Student: Which surface of the target does this binder cover? The target is PhaE, a poly(3-hydroxyalkanoate) polymerase subunit from a Chloroflexota bacterium.

Target sequence: MEAEKNIWEQNIALWEKWTSNYTDTMFKAMEKTLDQSTLFRGQVDKAVSAAMSTQFEMTLVSLKALERQVEGLSAKVDKLVQEKK

Starting binder: DLIRELRRVRRKLRGLRADVEELIREFREYKEKKKKADEKEKEKAGKDEKEELERALRELRRKARRAIREGREIERLIRRILREVRRLLRAL

Tutor: A long helical face, with hydrophobic side chains flanked by charged ones. The minibinder lays two helices along it, the first mainly against target S49 to D78, the second mainly against target W8 to D35. Every structure and outcome here is a computer prediction, not a measurement.

Student: Binder E75 lies against target E16, a like charge, and I78 touches target W8. Is E75K+I78L predicted to improve on the start?

Tutor: No, they are roughly equal. K75 pairs with target E16 and touches I12, while L78 keeps W8. Relieving the repulsion brings no evident gain, and the start remains the current lead.

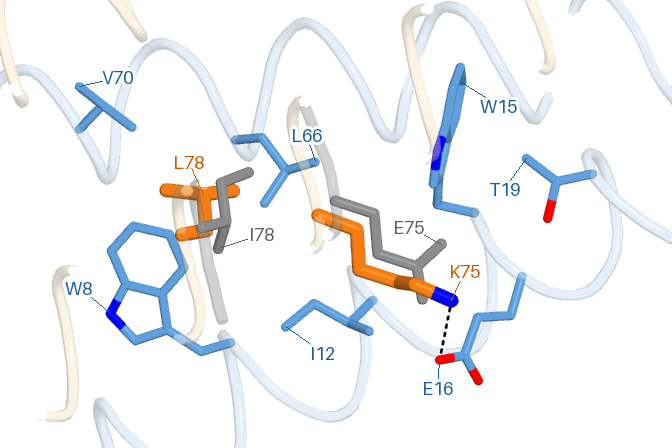
E75K+I78L near target W8, I12 and E16, with old side chains gray, new ones orange and target residues blue. Dashes in these pictures mark polar contacts in a single prediction; some don't hold up in repeat predictions, and the text doesn't count them.

Student: Y30 grazes target L34, and V85 rests on target L73. Any binding benefit from Y30P+V85N?

Tutor: None; it is a predicted liability, with no reliable pose. Proline may disrupt the first helix, or asparagine may suit its hydrophobic neighbour poorly.

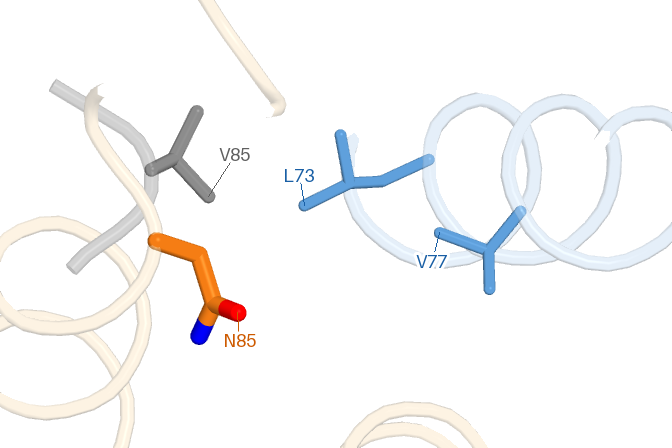
V85N near target L73 and V77.

Student: L13 touches target L66, E67 and V70; V20, target L60 and L63; E54, target L34, near D35. Is L13I+V20T+E54K expected to increase affinity?

Tutor: No, little difference is expected. I13 keeps those contacts, and T20 loses target L63. K54 bridges to target D35 as binder K50 lets go, perhaps just trading partners.

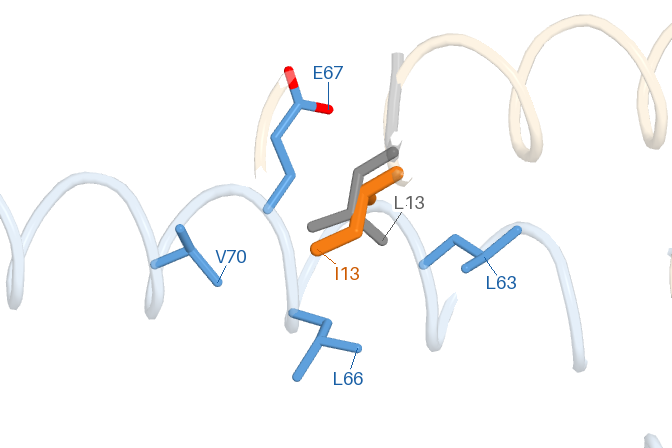
L13I near target L66, E67 and V70.

Student: E21 touches target L60, and E54 sits by target L34 and D35. Does E21L+E54M favour or disfavour binding?

Tutor: Neither, in the model. L21 keeps target L60, and M54 touches target E31 and L34. Extra hydrophobicity here seems to add little.

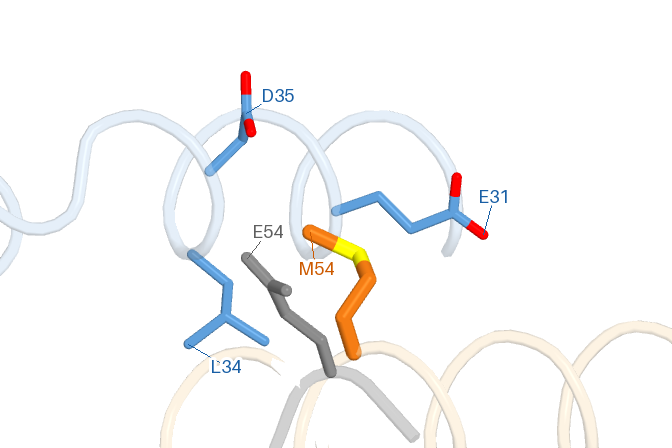
E54M near target E31, L34 and D35.

Student: A64 touches target F27, and R65 pairs with target D24. Is A64I+R65Y bad news for binding?

Tutor: Neither good nor bad, as predicted. I64 additionally reaches target T23 and F56, and Y65 hydrogen-bonds to D24. The wider packing may offset the lost charge pair.

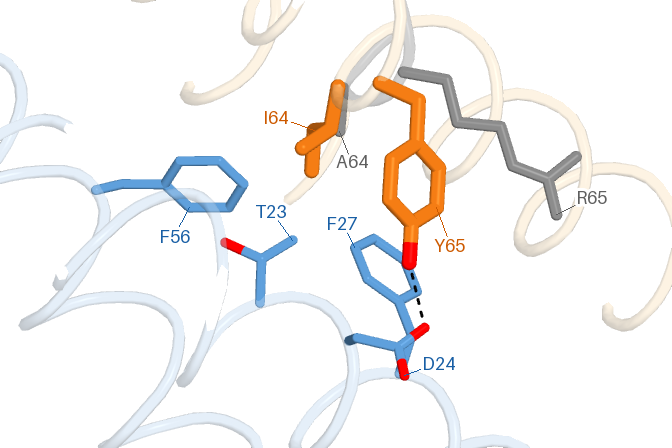
A64I+R65Y near target T23, D24, F27 and F56.

Student: R28 and R65 form salt bridges with target E57 and D24, respectively. Is R28N+R65H a predicted improvement?

Tutor: No, it is about level. N28 has no lasting target contact, and H65 hydrogen-bonds to target D24. Both bridges appear dispensable.

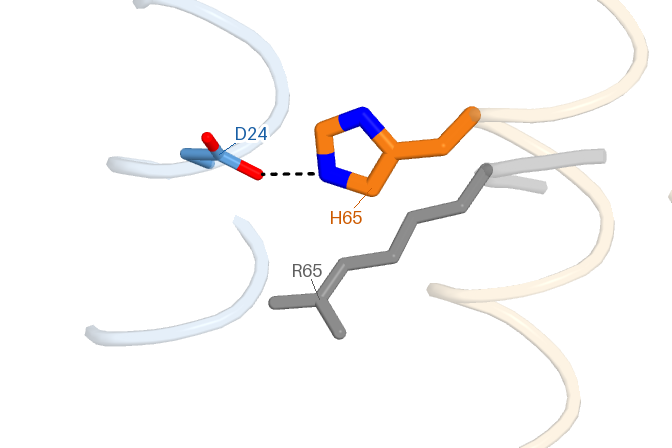
R65H near target D24.

Student: L16 touches target W15 and L63, and D38 pairs with target R41. R61 bridges target D24 and E31, and touches F27 and K28. Any benefit from L16A+D38E+R61K?

Tutor: No predicted benefit, no harm. A16 keeps only target L63, E38 sits near the similarly charged target D45, and K61 retains target F27 and E31. The contacts don't explain why these losses are tolerated.

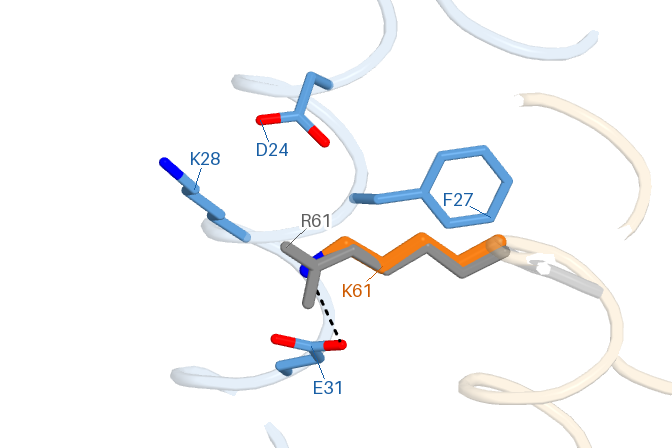
R61K near target D24, F27, K28 and E31.

Student: Binder F27 touches target M30, S49, M52 and F56, while L89 touches target M1. Should F27L+L89Y increase affinity?

Tutor: No shift is expected. L27 packs against target M52, S53 and F56, and Y89 makes no steady contact. A smaller hydrophobic residue apparently suffices at 27.

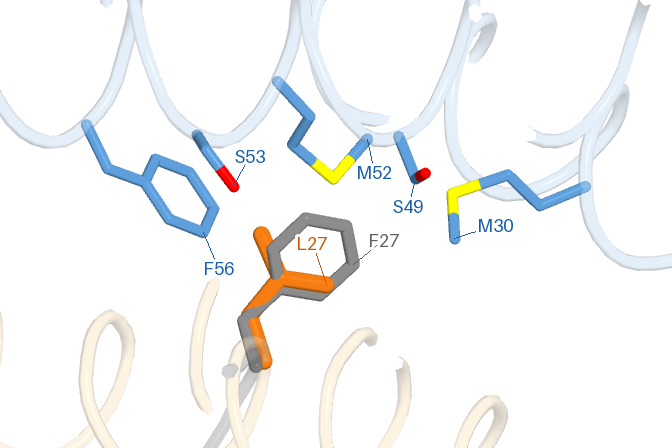
F27L near target M30, M52, S53 and F56.

Student: L13 sits against target L66, E67 and V70. K34 touches target L34 and R41 and pairs with D45. Does L13K+K34L favour binding?

Tutor: It strongly disfavours predicted binding, leaving no trustworthy pose. Lysine may bring charge into a hydrophobic patch, while leucine cannot form the salt bridge. Either could be responsible.

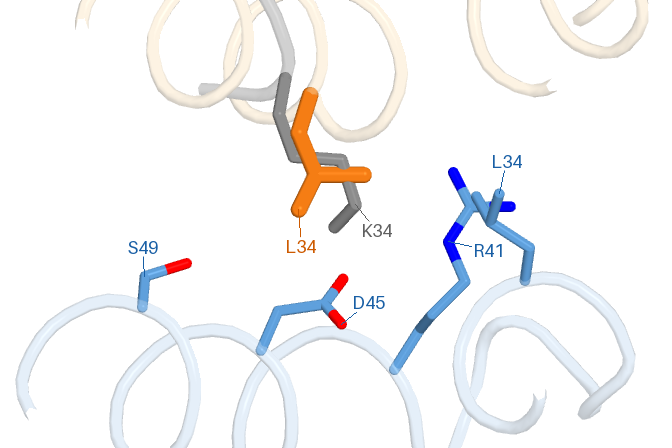
K34L near target L34, R41 and D45.

Student: I68 touches target W18, T19 and T23; I78 touches target W8; I81 skims target L73. Is I68L+I78V+I81F bad news?

Tutor: Yes, the prediction worsens and the pose is uncertain. All three stay hydrophobic, so shape may be the problem, though no change is isolated.

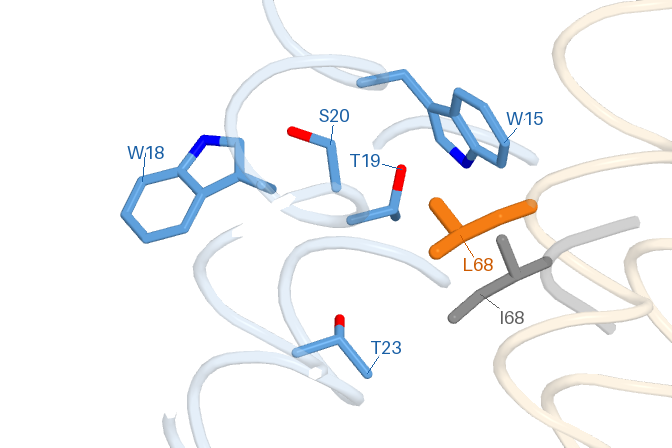
I68L near target W18, T19 and T23.

Student: L13 contacts target L66, E67 and V70, and L57 contacts target F27, M30, E31 and L34. Does L13F+L57N improve on the current lead?

Tutor: No, it is a large predicted step backward, without a dependable pose. Phenylalanine may crowd its site, or asparagine may remove important hydrophobic packing.

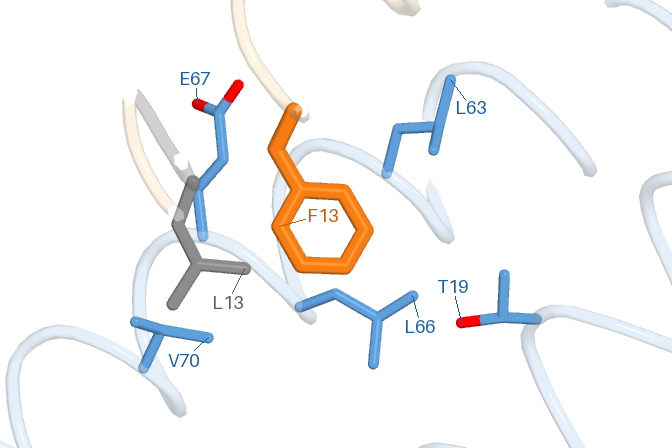
L13F near target L63, L66, E67 and V70.

Student: R17 lies along target L60, K64 and E67, pairing with the last. Y30 grazes target L34. Any benefit from R17M+Y30L?

Tutor: None; it is a modelled liability. M17 adds target L63 but loses the salt bridge, and L30 has no steady contact. Both mutants replacing Y30 fare worse, so that tyrosine may matter, but neither isolates it.

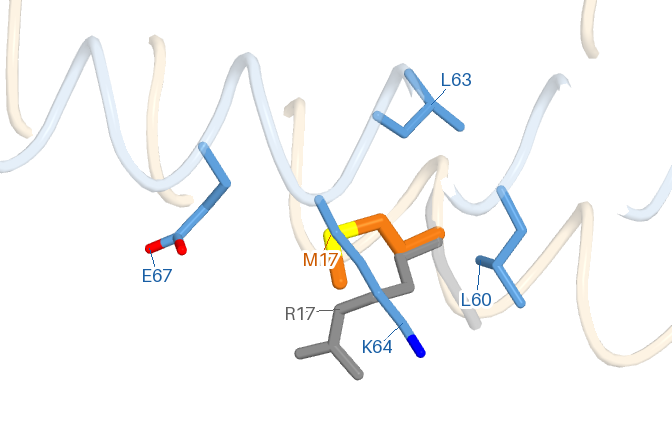
R17M near target L60, L63, K64 and E67.

Student: R72 touches target T19 and hydrogen-bonds to its backbone; L82 touches target W8. Is R72E+L82M expected to raise affinity?

Tutor: No, it should stay similar. Both keep their packing partners, and the lost hydrogen bond seems to matter little.

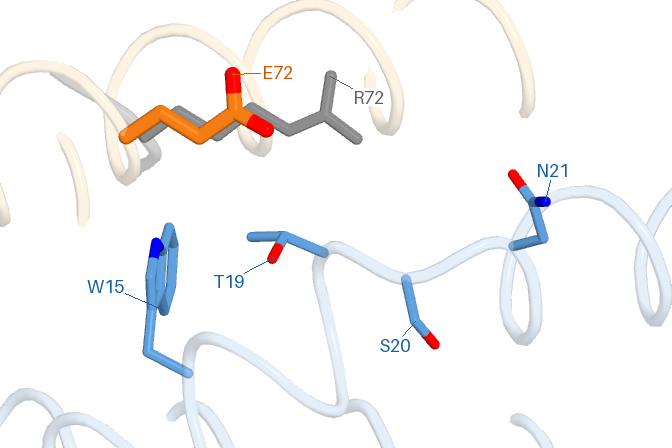
R72E near target T19.

Student: K44 and A56 have no steady target contacts, and I78 touches target W8. Does K44E+A56M+I78L favour or disfavour binding?

Tutor: It favours binding in the model and becomes the current lead. L78 now spans target W8 and L66, while E44 and M56 stay off the target. I78L gave no gain alongside E75K, so indirect effects from the other changes may contribute.

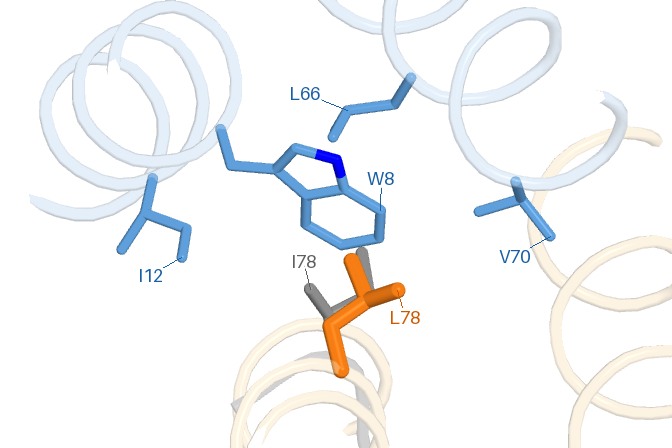
I78L near target W8 and L66.

Student: In this lead, R10 touches target V70, and E54 is near target D35. Is R10I+E54K bad news?

Tutor: No, it is predicted good news, and both changes are kept. I10 packs against target V70 and E71, K54 bridges to target D35, and binder R14 pairs with target E67 and E71. Packing and charge matching may both help, although the earlier mutant containing E54K only tied.

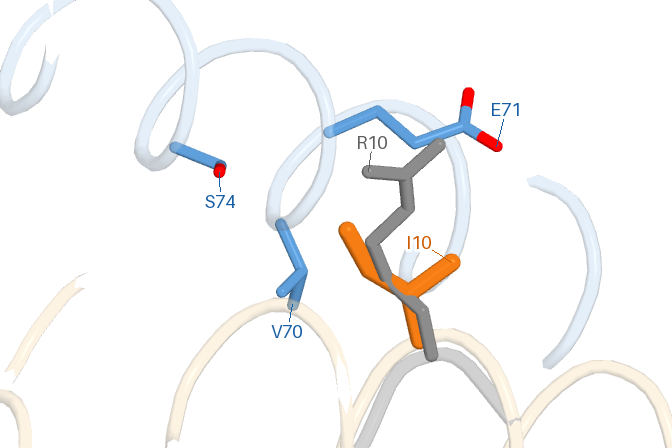
R10I near target V70, E71 and S74.

Student: R17 touches target L60 and K64 and pairs with E67; R79 pairs with target E16. Is R17A+R79L a predicted improvement?

Tutor: No, roughly equal, so the current lead stays. A17 only brushes target L60 and L63, and L79 loses contact. Binder E21 gains a bridge to target K64, perhaps compensating. The tie also cautions against blaming R17M's lost bridge for that earlier setback.

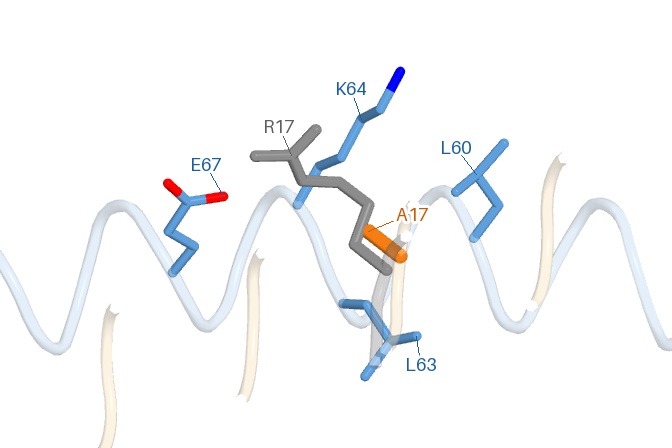
R17A near target L60, L63, K64 and E67.

Student: I3 touches target D78, and L13 touches target L66 and V70. Any benefit from I3Q+L13I?

Tutor: Yes, a predicted benefit, making this the current lead. Q3 hydrogen-bonds to target D78 and touches V81, and I13 adds target E67. Glutamine plausibly suits aspartate better than isoleucine does, but the credit cannot be divided.

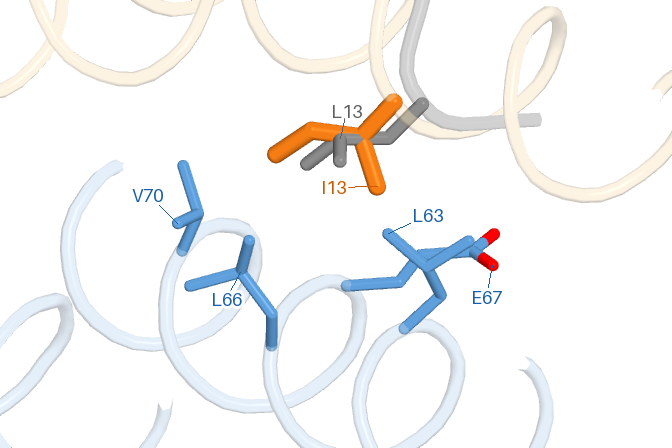
L13I near target L66, E67 and V70.

Student: A45 has no steady target contact, and L82 now touches target E4. Should A45L+L82M increase affinity?

Tutor: No difference is expected, so neither is kept. L45 reaches target L34 and R41, while M82 loses target E4 and just grazes L73. Gains and losses may cancel.

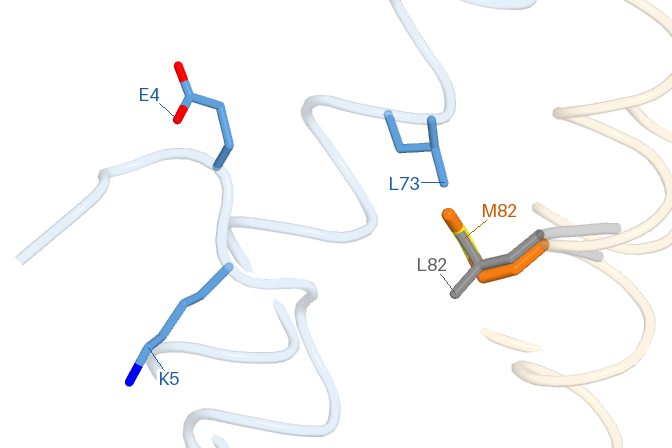
L82M near target E4 and L73.

Student: Which design is best overall?

Tutor: The one carrying I3Q+R10I+L13I+K44E+E54K+A56M+I78L. Its predicted binding is far better than the start's, with a confidently modelled interface.

Final binder: DLQRELRRVIRKIRGLRADVEELIREFREYKEKKKKADEKEKEEAGKDEKEELKRMLRELRRKARRAIREGREIERLLRRILREVRRLLRAL

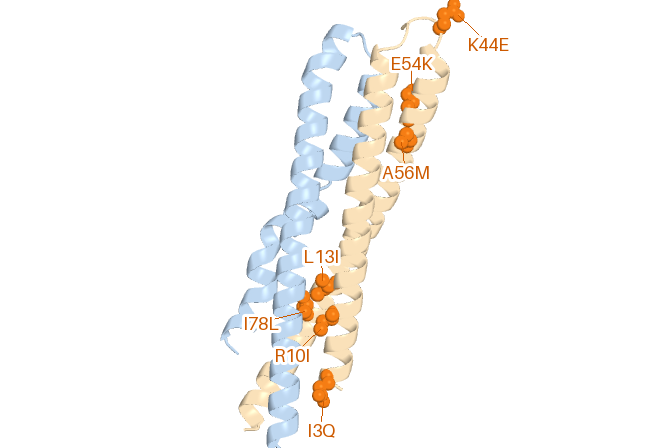
The final complex, with the target pale blue, the binder pale orange and changed side chains as orange spheres.

Student: What does this target want from a binder?

Tutor: The predictions favour hydrophobic side chains along both helices. Binder 10, 13 and 78 surround target L66 and V70, with isoleucine at the first two and leucine at 78, which also reaches target W8. Binder L57 covers target F27 and M30, I68 meets target W18, V85 meets target L73, and phenylalanine or leucine at 27 meets target M52 and F56.

At the edges, they favour complementary polar partners: glutamine at 3 for target D78, lysine at 54 for target D35, and R14 for target E67 and E71. Several other salt bridges appear expendable.

They argue against lysine or phenylalanine at 13, asparagine at 57 or 85, reshaping 68, 78 and 81 together, and replacing Y30 or K34. Each warning comes from combined changes, so it marks a suspect rather than a proven cause.